# Tuning a minibinder against a fungal cupin protein, swap by swap

The target is an (S)-ureidoglycine aminohydrolase cupin domain-containing protein from Psilocybe cubensis: MPFHVAKEQYIQSPHEYLPKAFNHPTVEHHDPPKGKESYLLPAVLDVQNGAEMTATYPGPCIYYVTEGEIEYEDRKNPGNTTVLREGGILHVEEGSLIRWTCKSPNGVKGFAVAHVPVSITSVDDFVALEQ

The starting design is a 70-residue minibinder: NKLSKEEKKLKRKIVIALKAILRKLRLAIRQVRHDYEDGEIDEETFEKEHEKLEKLVKEFRALFYYVLRQ

A model of the two together, with the target as the first chain:
Amino acid sequence: MPFHVAKEQYIQSPHEYLPKAFNHPTVEHHDPPKGKESYLLPAVLDVQNGAEMTATYPGPCIYYVTEGEIEYEDRKNPGNTTVLREGGILHVEEGSLIRWTCKSPNGVKGFAVAHVPVSITSVDDFVALEQ
Amino acid sequence: NKLSKEEKKLKRKIVIALKAILRKLRLAIRQVRHDYEDGEIDEETFEKEHEKLEKLVKEFRALFYYVLRQ
Repeated sequence: MPFHVAKEQYIQSPHEYLPKAFNHPTVEHHDPPKGKESYLLPAVLDVQNGAEMTATYPGPCIYYVTEGEIEYEDRKNPGNTTVLREGGILHVEEGSLIRWTCKSPNGVKGFAVAHVPVSITSVDDFVALEQ
Repeated sequence: NKLSKEEKKLKRKIVIALKAILRKLRLAIRQVRHDYEDGEIDEETFEKEHEKLEKLVKEFRALFYYVLRQ
């Protein structure tokens, strides 16, 4: 059964209150069907200039950039920073550890979807604390 | 404003606790929606409880990211 989330239903991300936050609104009204072990978790990217975040991935994730650009570094293979540009698609495998840095003056916007266990309720669960 | 070693340990504990609180709140929202779908609660009750929980999620999410940035 299809489930539609209008833009108005997810625009109220708390990130709007935090300057230079990594703004990664999760679709707040999307729940997995009862009895499932995993589901697709969508997210809208709206990341401000200066934001940084390290993410761990409990499932595979696909990103699509619609505006701007953002840098990423695979922390398991450090030393290589790559720019994900407008129109770009990135596949991130489960278990990855990725450092995101937005240096674009106007930030980056895009879309992401991850396939995760039902115990994962939001992309906030992806946030990793590095030493 | 660099954090001391002890402050970094406290920050980590607080962030872990906030993640746990947010997860519990979101699981509660999921349960309220399932209860409504199963006919256990009516639409008025669903909307009231859902709005209350969503407000808490917003507040704790803002705190979570504030602490994370410190």

The target site consists mostly of loops. One stretch runs from V118 through the polar S119, T121 and S122 and the helical, acidic D124 and D125 to the hydrophobic V127 and L129. Another supplies E28, D31, P32 and K34. The binder meets this surface with two helices.

Nothing here is measured: the structures are predictions, and each change in binding is a computational model's assessment of them. Every round makes its swaps in the best binder so far, called the parent sequence.

## Round 1: K58Y

Binder K58, on helix 2, rests against target P14. Swapping it for tyrosine gives a design that scores about level with the parent sequence, which stays.

The new ring only grazes target P14 and Y17. Elsewhere, binder R26 gains a hydrogen bond to target S122, and binder R30 a salt bridge to target D31. Extra contacts in a model need not add up to a better design.

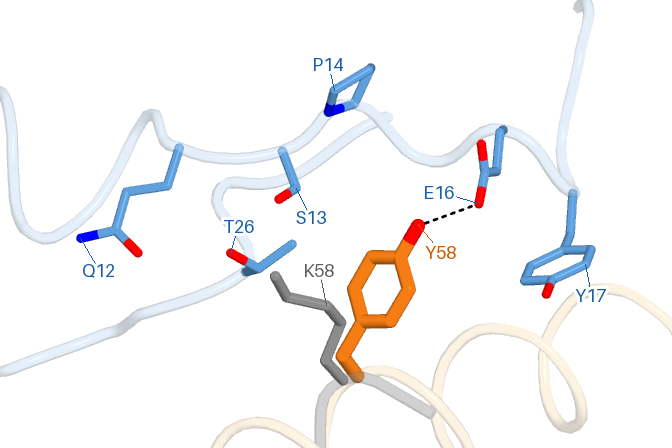
K58Y near target P14 and Y17, with the old side chain in gray, the new one in orange and target residues in blue. Only one of the repeated predictions is pictured each time, with dashes for its possible hydrogen bonds; the text follows the consensus of the predictions, so the two can differ.

## Round 2: L22M and R23N

Both swaps lie on helix 1, where L22 has no lasting contact with the target and R23 only brushes target S119, T121 and D125. The variant is expected to be a stronger binder and becomes the parent sequence.

M22 just reaches target D124, while N23 hydrogen-bonds to target T121, D125 and the backbone of S119. A short amide that both donates and accepts hydrogen bonds plausibly suits this polar patch, though this round alone cannot divide the credit.

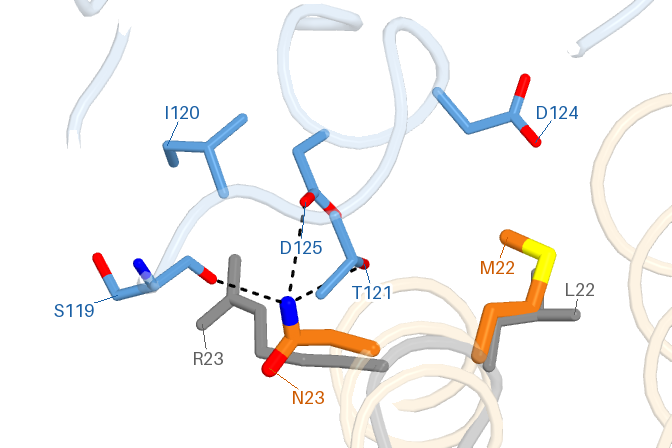
L22M and R23N beside target S119, T121, D124 and D125.

## Round 3: R30Y

R30, on helix 1, lies against target D31 and P32 and hydrogen-bonds to the backbone of target V118. With tyrosine there, the design scores far below the parent sequence, so R30 remains.

Y30 finds no stable partner, and binder N23 loses its bond to the target S119 backbone. Arginine appears to link two stretches of the target in a way the rigid, neutral ring does not.

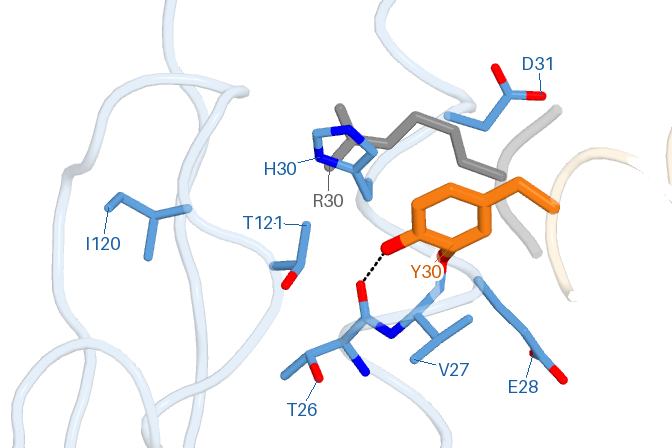
R30Y with target E28, D31, I120 and T121.

## Round 4: R30Q

Glutamine now replaces the same arginine, which touches target D31, P32 and V118. A much weaker binder is expected, and the swap is dropped.

Q30 also fails to hold a contact, and binder K19 loses its bond to the target D125 backbone. Being flexible and polar is apparently not enough. The position probably needs arginine's reach, its positive charge near target D31, or both.

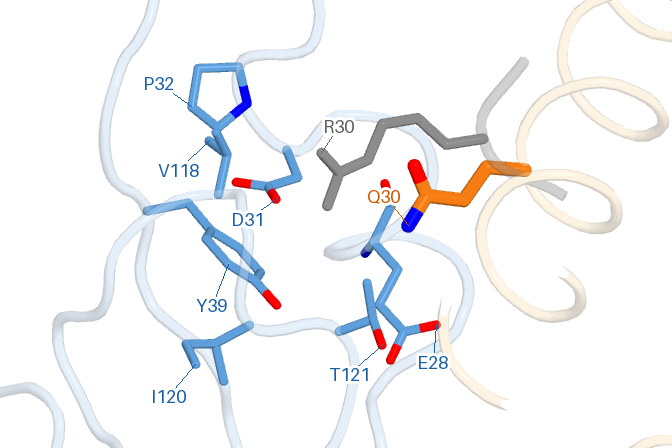
R30Q with target D31, P32, Y39 and V118.

## Round 5: K19E

K19, on helix 1, leans on target D125 and hydrogen-bonds to the backbones of target D125 and V127. The glutamate variant scores far below the parent sequence and is discarded.

The model cannot place it on the target with confidence, so its contacts are unknown. A likely cause is that glutamate cannot donate hydrogen bonds to backbone carbonyls and brings negative charge to an acidic patch.

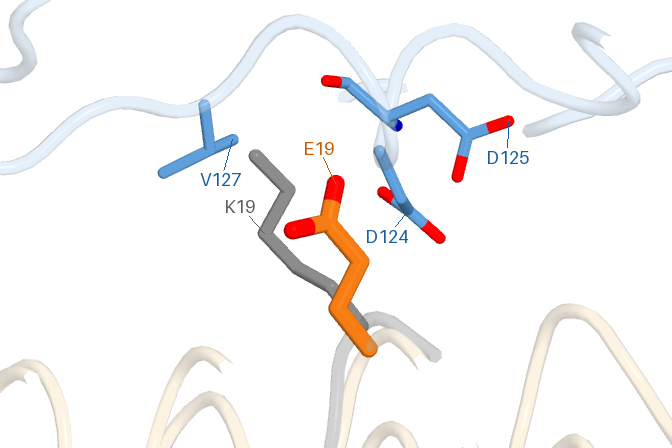
K19E laid onto the earlier design's pose, with target D124, D125 and V127.

## Round 6: F64L

Leucine replaces F64, a helix 2 residue that sits against target V127. The result is expected to be a much weaker binder, and phenylalanine stays.

L64 keeps no consistent contact, perhaps because it is too small to span the gap. Binder K19 also loses its bond to the target D125 backbone. Other shifts look helpful but do not compensate: binder R26 and H34 gain hydrogen bonds to target S122 and D31, respectively, and binder E54 no longer sits near the like-charged target E28.

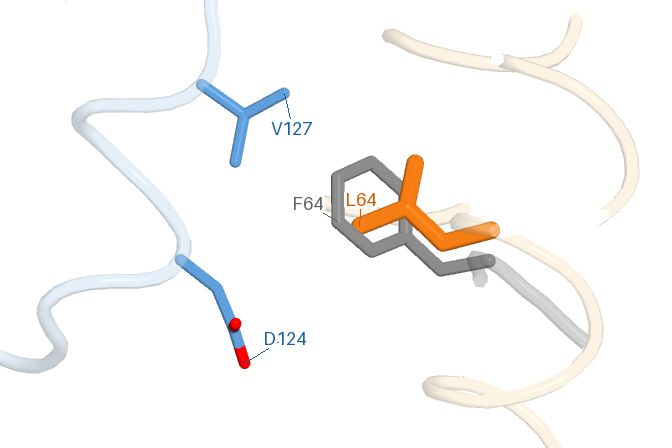
F64L opposite target D124 and V127.

## Round 7: I16E

I16, on helix 1, has no regular contact with the target and is swapped for glutamate. This design scores above the parent sequence and takes its place.

E16 only skims target V127, while binder F64 now also meets target D124. These small changes do not clearly explain the gain. Glutamate may simply suit this spot on a lysine-rich helix better than a hydrophobic, branched residue does.

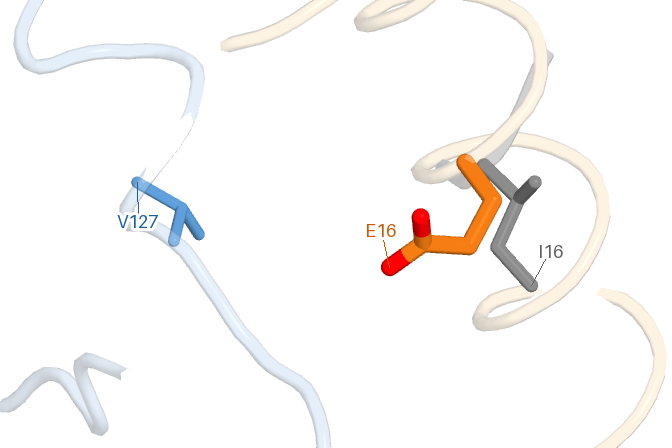
I16E near target V127.

## Round 8: R12N and N23D

On helix 1, R12 lies against target L129, and N23 hydrogen-bonds to target S119, T121 and D125. Swapping them for asparagine and aspartate yields a design that scores far below the parent sequence. Neither swap is kept.

N12 retains target L129 and bonds to the target E130 backbone, but D23 loses the amide's hydrogen bonds and puts its negative charge beside target D125. Binder K19 trades its backbone bonds for a salt bridge to that aspartate. Binder E16 gains contact with target L129 as binder K11 loses it, and binder H34 bonds to target D31. Repulsion at position 23 is the likeliest culprit, although the swaps are not tested separately.

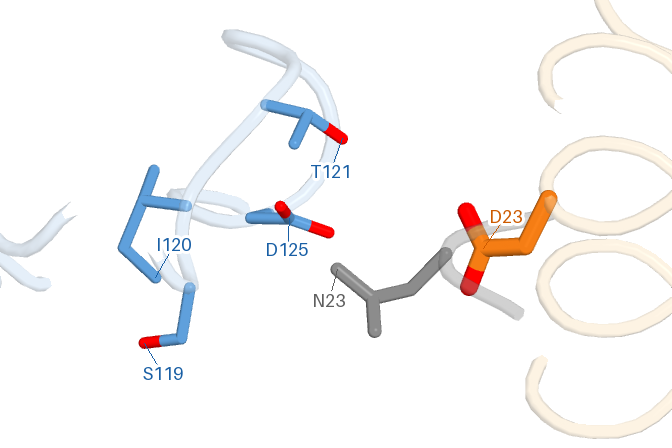
N23D with target S119, T121 and D125.

## Round 9: N23R

Position 23 returns to arginine, replacing the asparagine bonded to target S119, T121 and D125. The variant is expected to be a weaker binder, so N23 stays.

R23 forms a salt bridge with target D125 but gives up the hydrogen-bond network. Because binder M22 is unchanged, this comparison isolates position 23 and supports a role for asparagine in the gain of round 2. A close polar fit seems to matter more here than opposite charge.

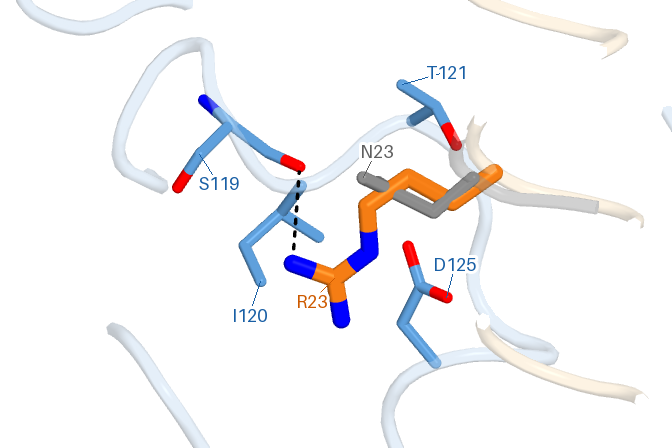
N23R with target S119, T121 and D125.

## Round 10: F64V

F64, which now contacts both D124 and V127 on the target, is swapped for valine. The design scores far below the parent sequence and is set aside.

No reliable binding arrangement emerges. As with leucine, a smaller hydrophobic side chain probably cannot fill the space the ring occupies.

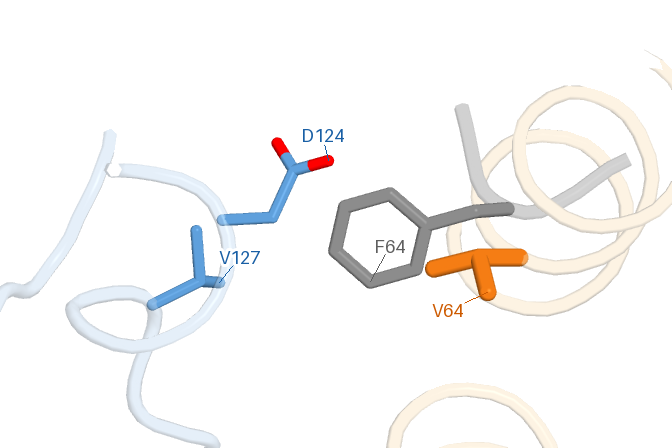
F64V with target D124 and V127.

## Round 11: R61Y

R61, on helix 2, presses against target D124, forms a salt bridge with it, and hydrogen-bonds to the target H24 backbone. Tyrosine here is expected to make a weaker binder and is not carried forward.

Y61 still touches target D124, but the salt bridge and hydrogen bond are gone. Either loss could account for the decline.

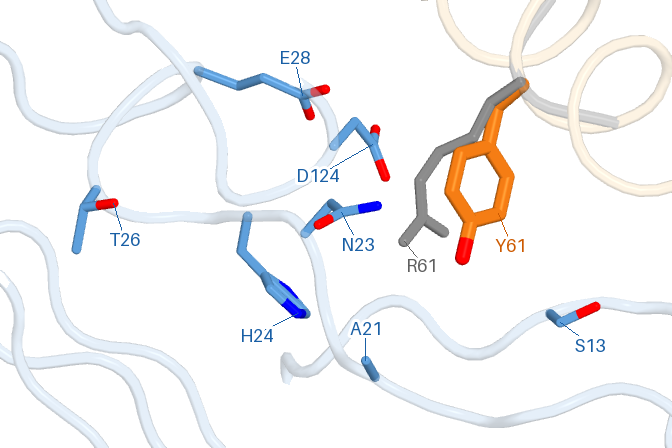
R61Y with target H24, E28 and D124.

## Round 12: R61K

Lysine is next to replace R61, the partner of target H24 and D124. The design scores about the same as the parent sequence, which keeps its arginine.

K61 preserves the salt bridge to target D124 and touches target H15, while the bond to target H24 disappears. Set beside the tyrosine result, this suggests that positive charge is the important feature and the backbone bond is dispensable.

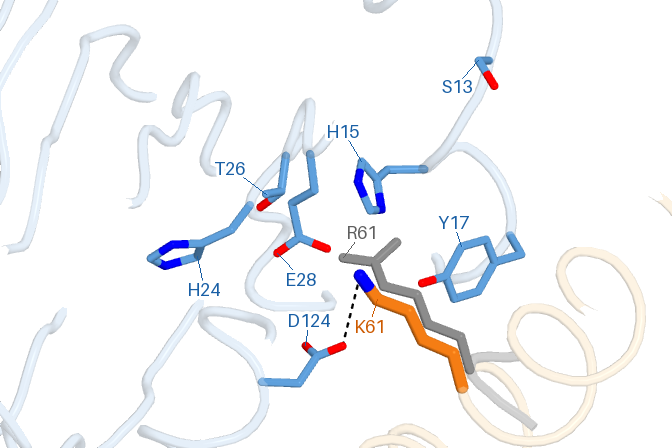
R61K with target H15, H24 and D124.

## Round 13: V57N

V57, on helix 2, makes no sustained contact with the target and becomes asparagine. Predicted binding is essentially unchanged, and the parent sequence stands.

N57 does not engage the target either, which may explain the tolerance. Binder R61 picks up a hydrogen bond to target S13 without evident benefit.

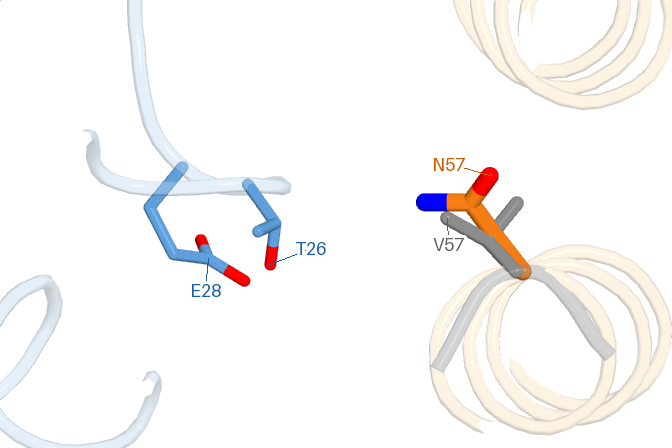
V57N with target T26 and E28.

## Round 14: F64I

Isoleucine takes the place of F64, which lies against target D124 and V127. This is expected to be a much weaker binder, and F64 is retained.

The model again finds no dependable placement. Leucine, valine and isoleucine all fall well short, so hydrophobicity alone seems insufficient. The ring's size or flat shape is probably what counts.

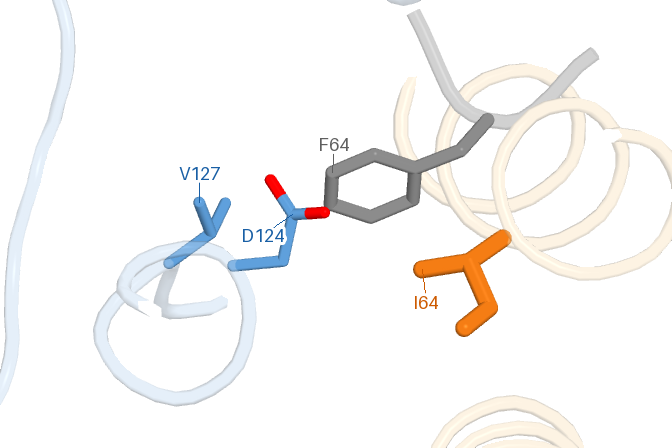
F64I with target D124 and V127.

## Round 15: H34Y

H34, on helix 1, rests on target K34. With tyrosine in its place, the design scores above the parent sequence and is carried forward.

Y34 keeps the contact with target K34 and adds a hydrogen bond to the backbone of target P32. The longer, hydroxyl-tipped side chain likely reaches that backbone while still offering a ring for the lysine to lie against.

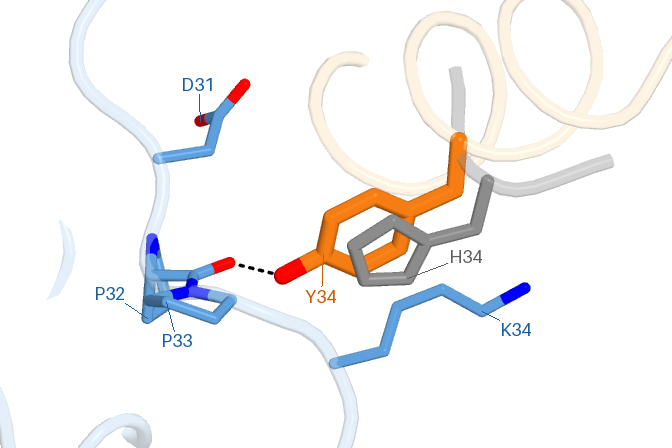
H34Y beside target D31, P32, P33 and K34.

## Round 16: N23R and K58A

Arginine replaces N23, with its hydrogen bonds to target S119, T121 and D125, and alanine replaces K58, which now lightly touches target I11. The pair scores below the parent sequence and is dropped.

R23 again trades the network for a salt bridge to target D125, and A58 has no persistent contact. The resemblance to round 9 suggests that N23R is enough to explain the decline, though K58A is not tested alone.

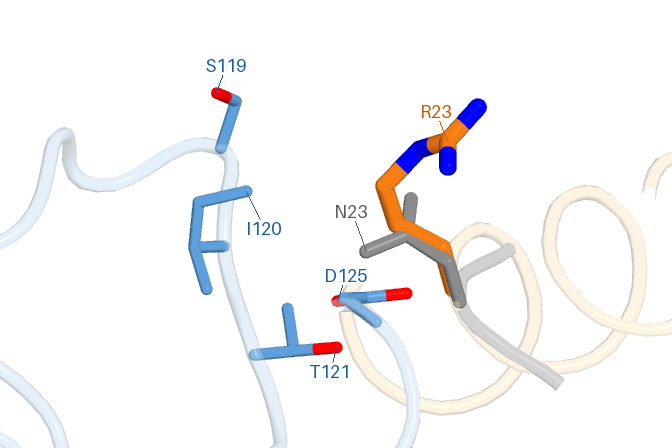
N23R with target S119, I120, T121 and D125.

## Round 17: R12L

Binder R12 lies against target L129 and, in the current parent sequence, hydrogen-bonds to the target E130 backbone. The leucine variant scores on a par with it, so R12 remains.

L12 keeps the contact with target L129 and loses the hydrogen bond. Nonpolar contact, which either side chain can supply, may be all this position needs.

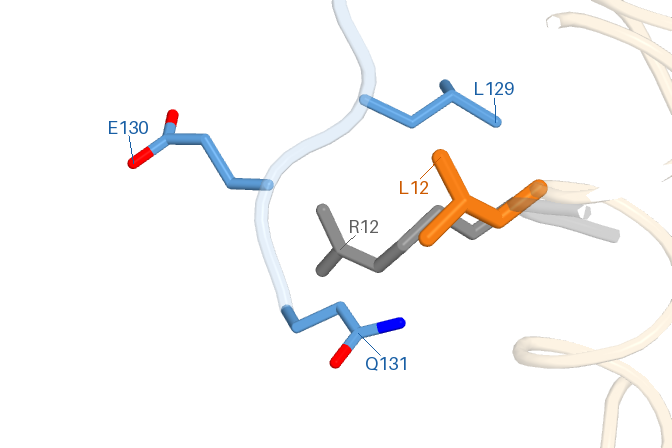
R12L with target L129, E130 and Q131.

## The final design

The best design comes from round 15. It carries I16E, L22M, R23N and H34Y, scores far above the starting design, and has a confidently predicted interface.

Its sequence is: NKLSKEEKKLKRKIVEALKAIMNKLRLAIRQVRYDYEDGEIDEETFEKEHEKLEKLVKEFRALFYYVLRQ

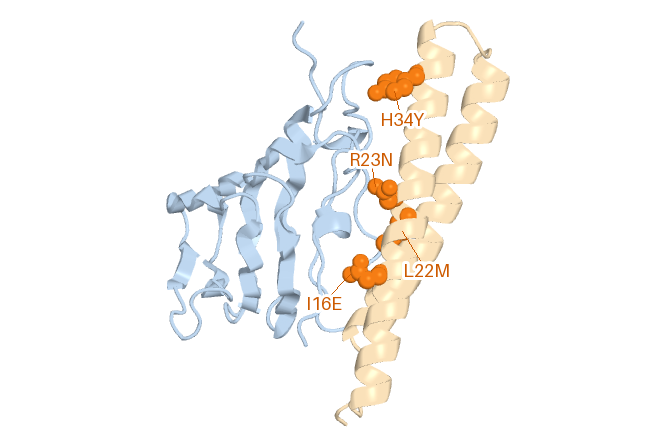
The final complex, with the target in pale blue, the binder in pale orange and side chains that differ from the start as orange spheres.

## What this target wants from a binder

The predictions favor long, positively charged side chains facing the target's acidic residues and exposed backbone. Binder K19 engages target D125 and V127, and binder R30 reaches target D31, P32, Y39 and V118 in the final model. At binder position 61, either arginine or lysine pairs with target D124.

Shape matters alongside charge. The models prefer a small, neutral amide at binder position 23 for target S119, T121 and D125, phenylalanine at 64 against target V127 and D124, and tyrosine at 34 beside target P32 and K34. Glutamate is favored over isoleucine at binder position 16 for less clear reasons. Binder positions 12, 57 and 58 tolerate the single swaps tried, while other contacting binder residues, including R26, R33 and Y65, remain untested.

The predictions argue against putting acidic side chains next to target D125, replacing binder R30 or R61 with a neutral residue, shrinking binder F64 to an aliphatic side chain, or trading the hydrogen-bond network of binder N23 for a salt bridge.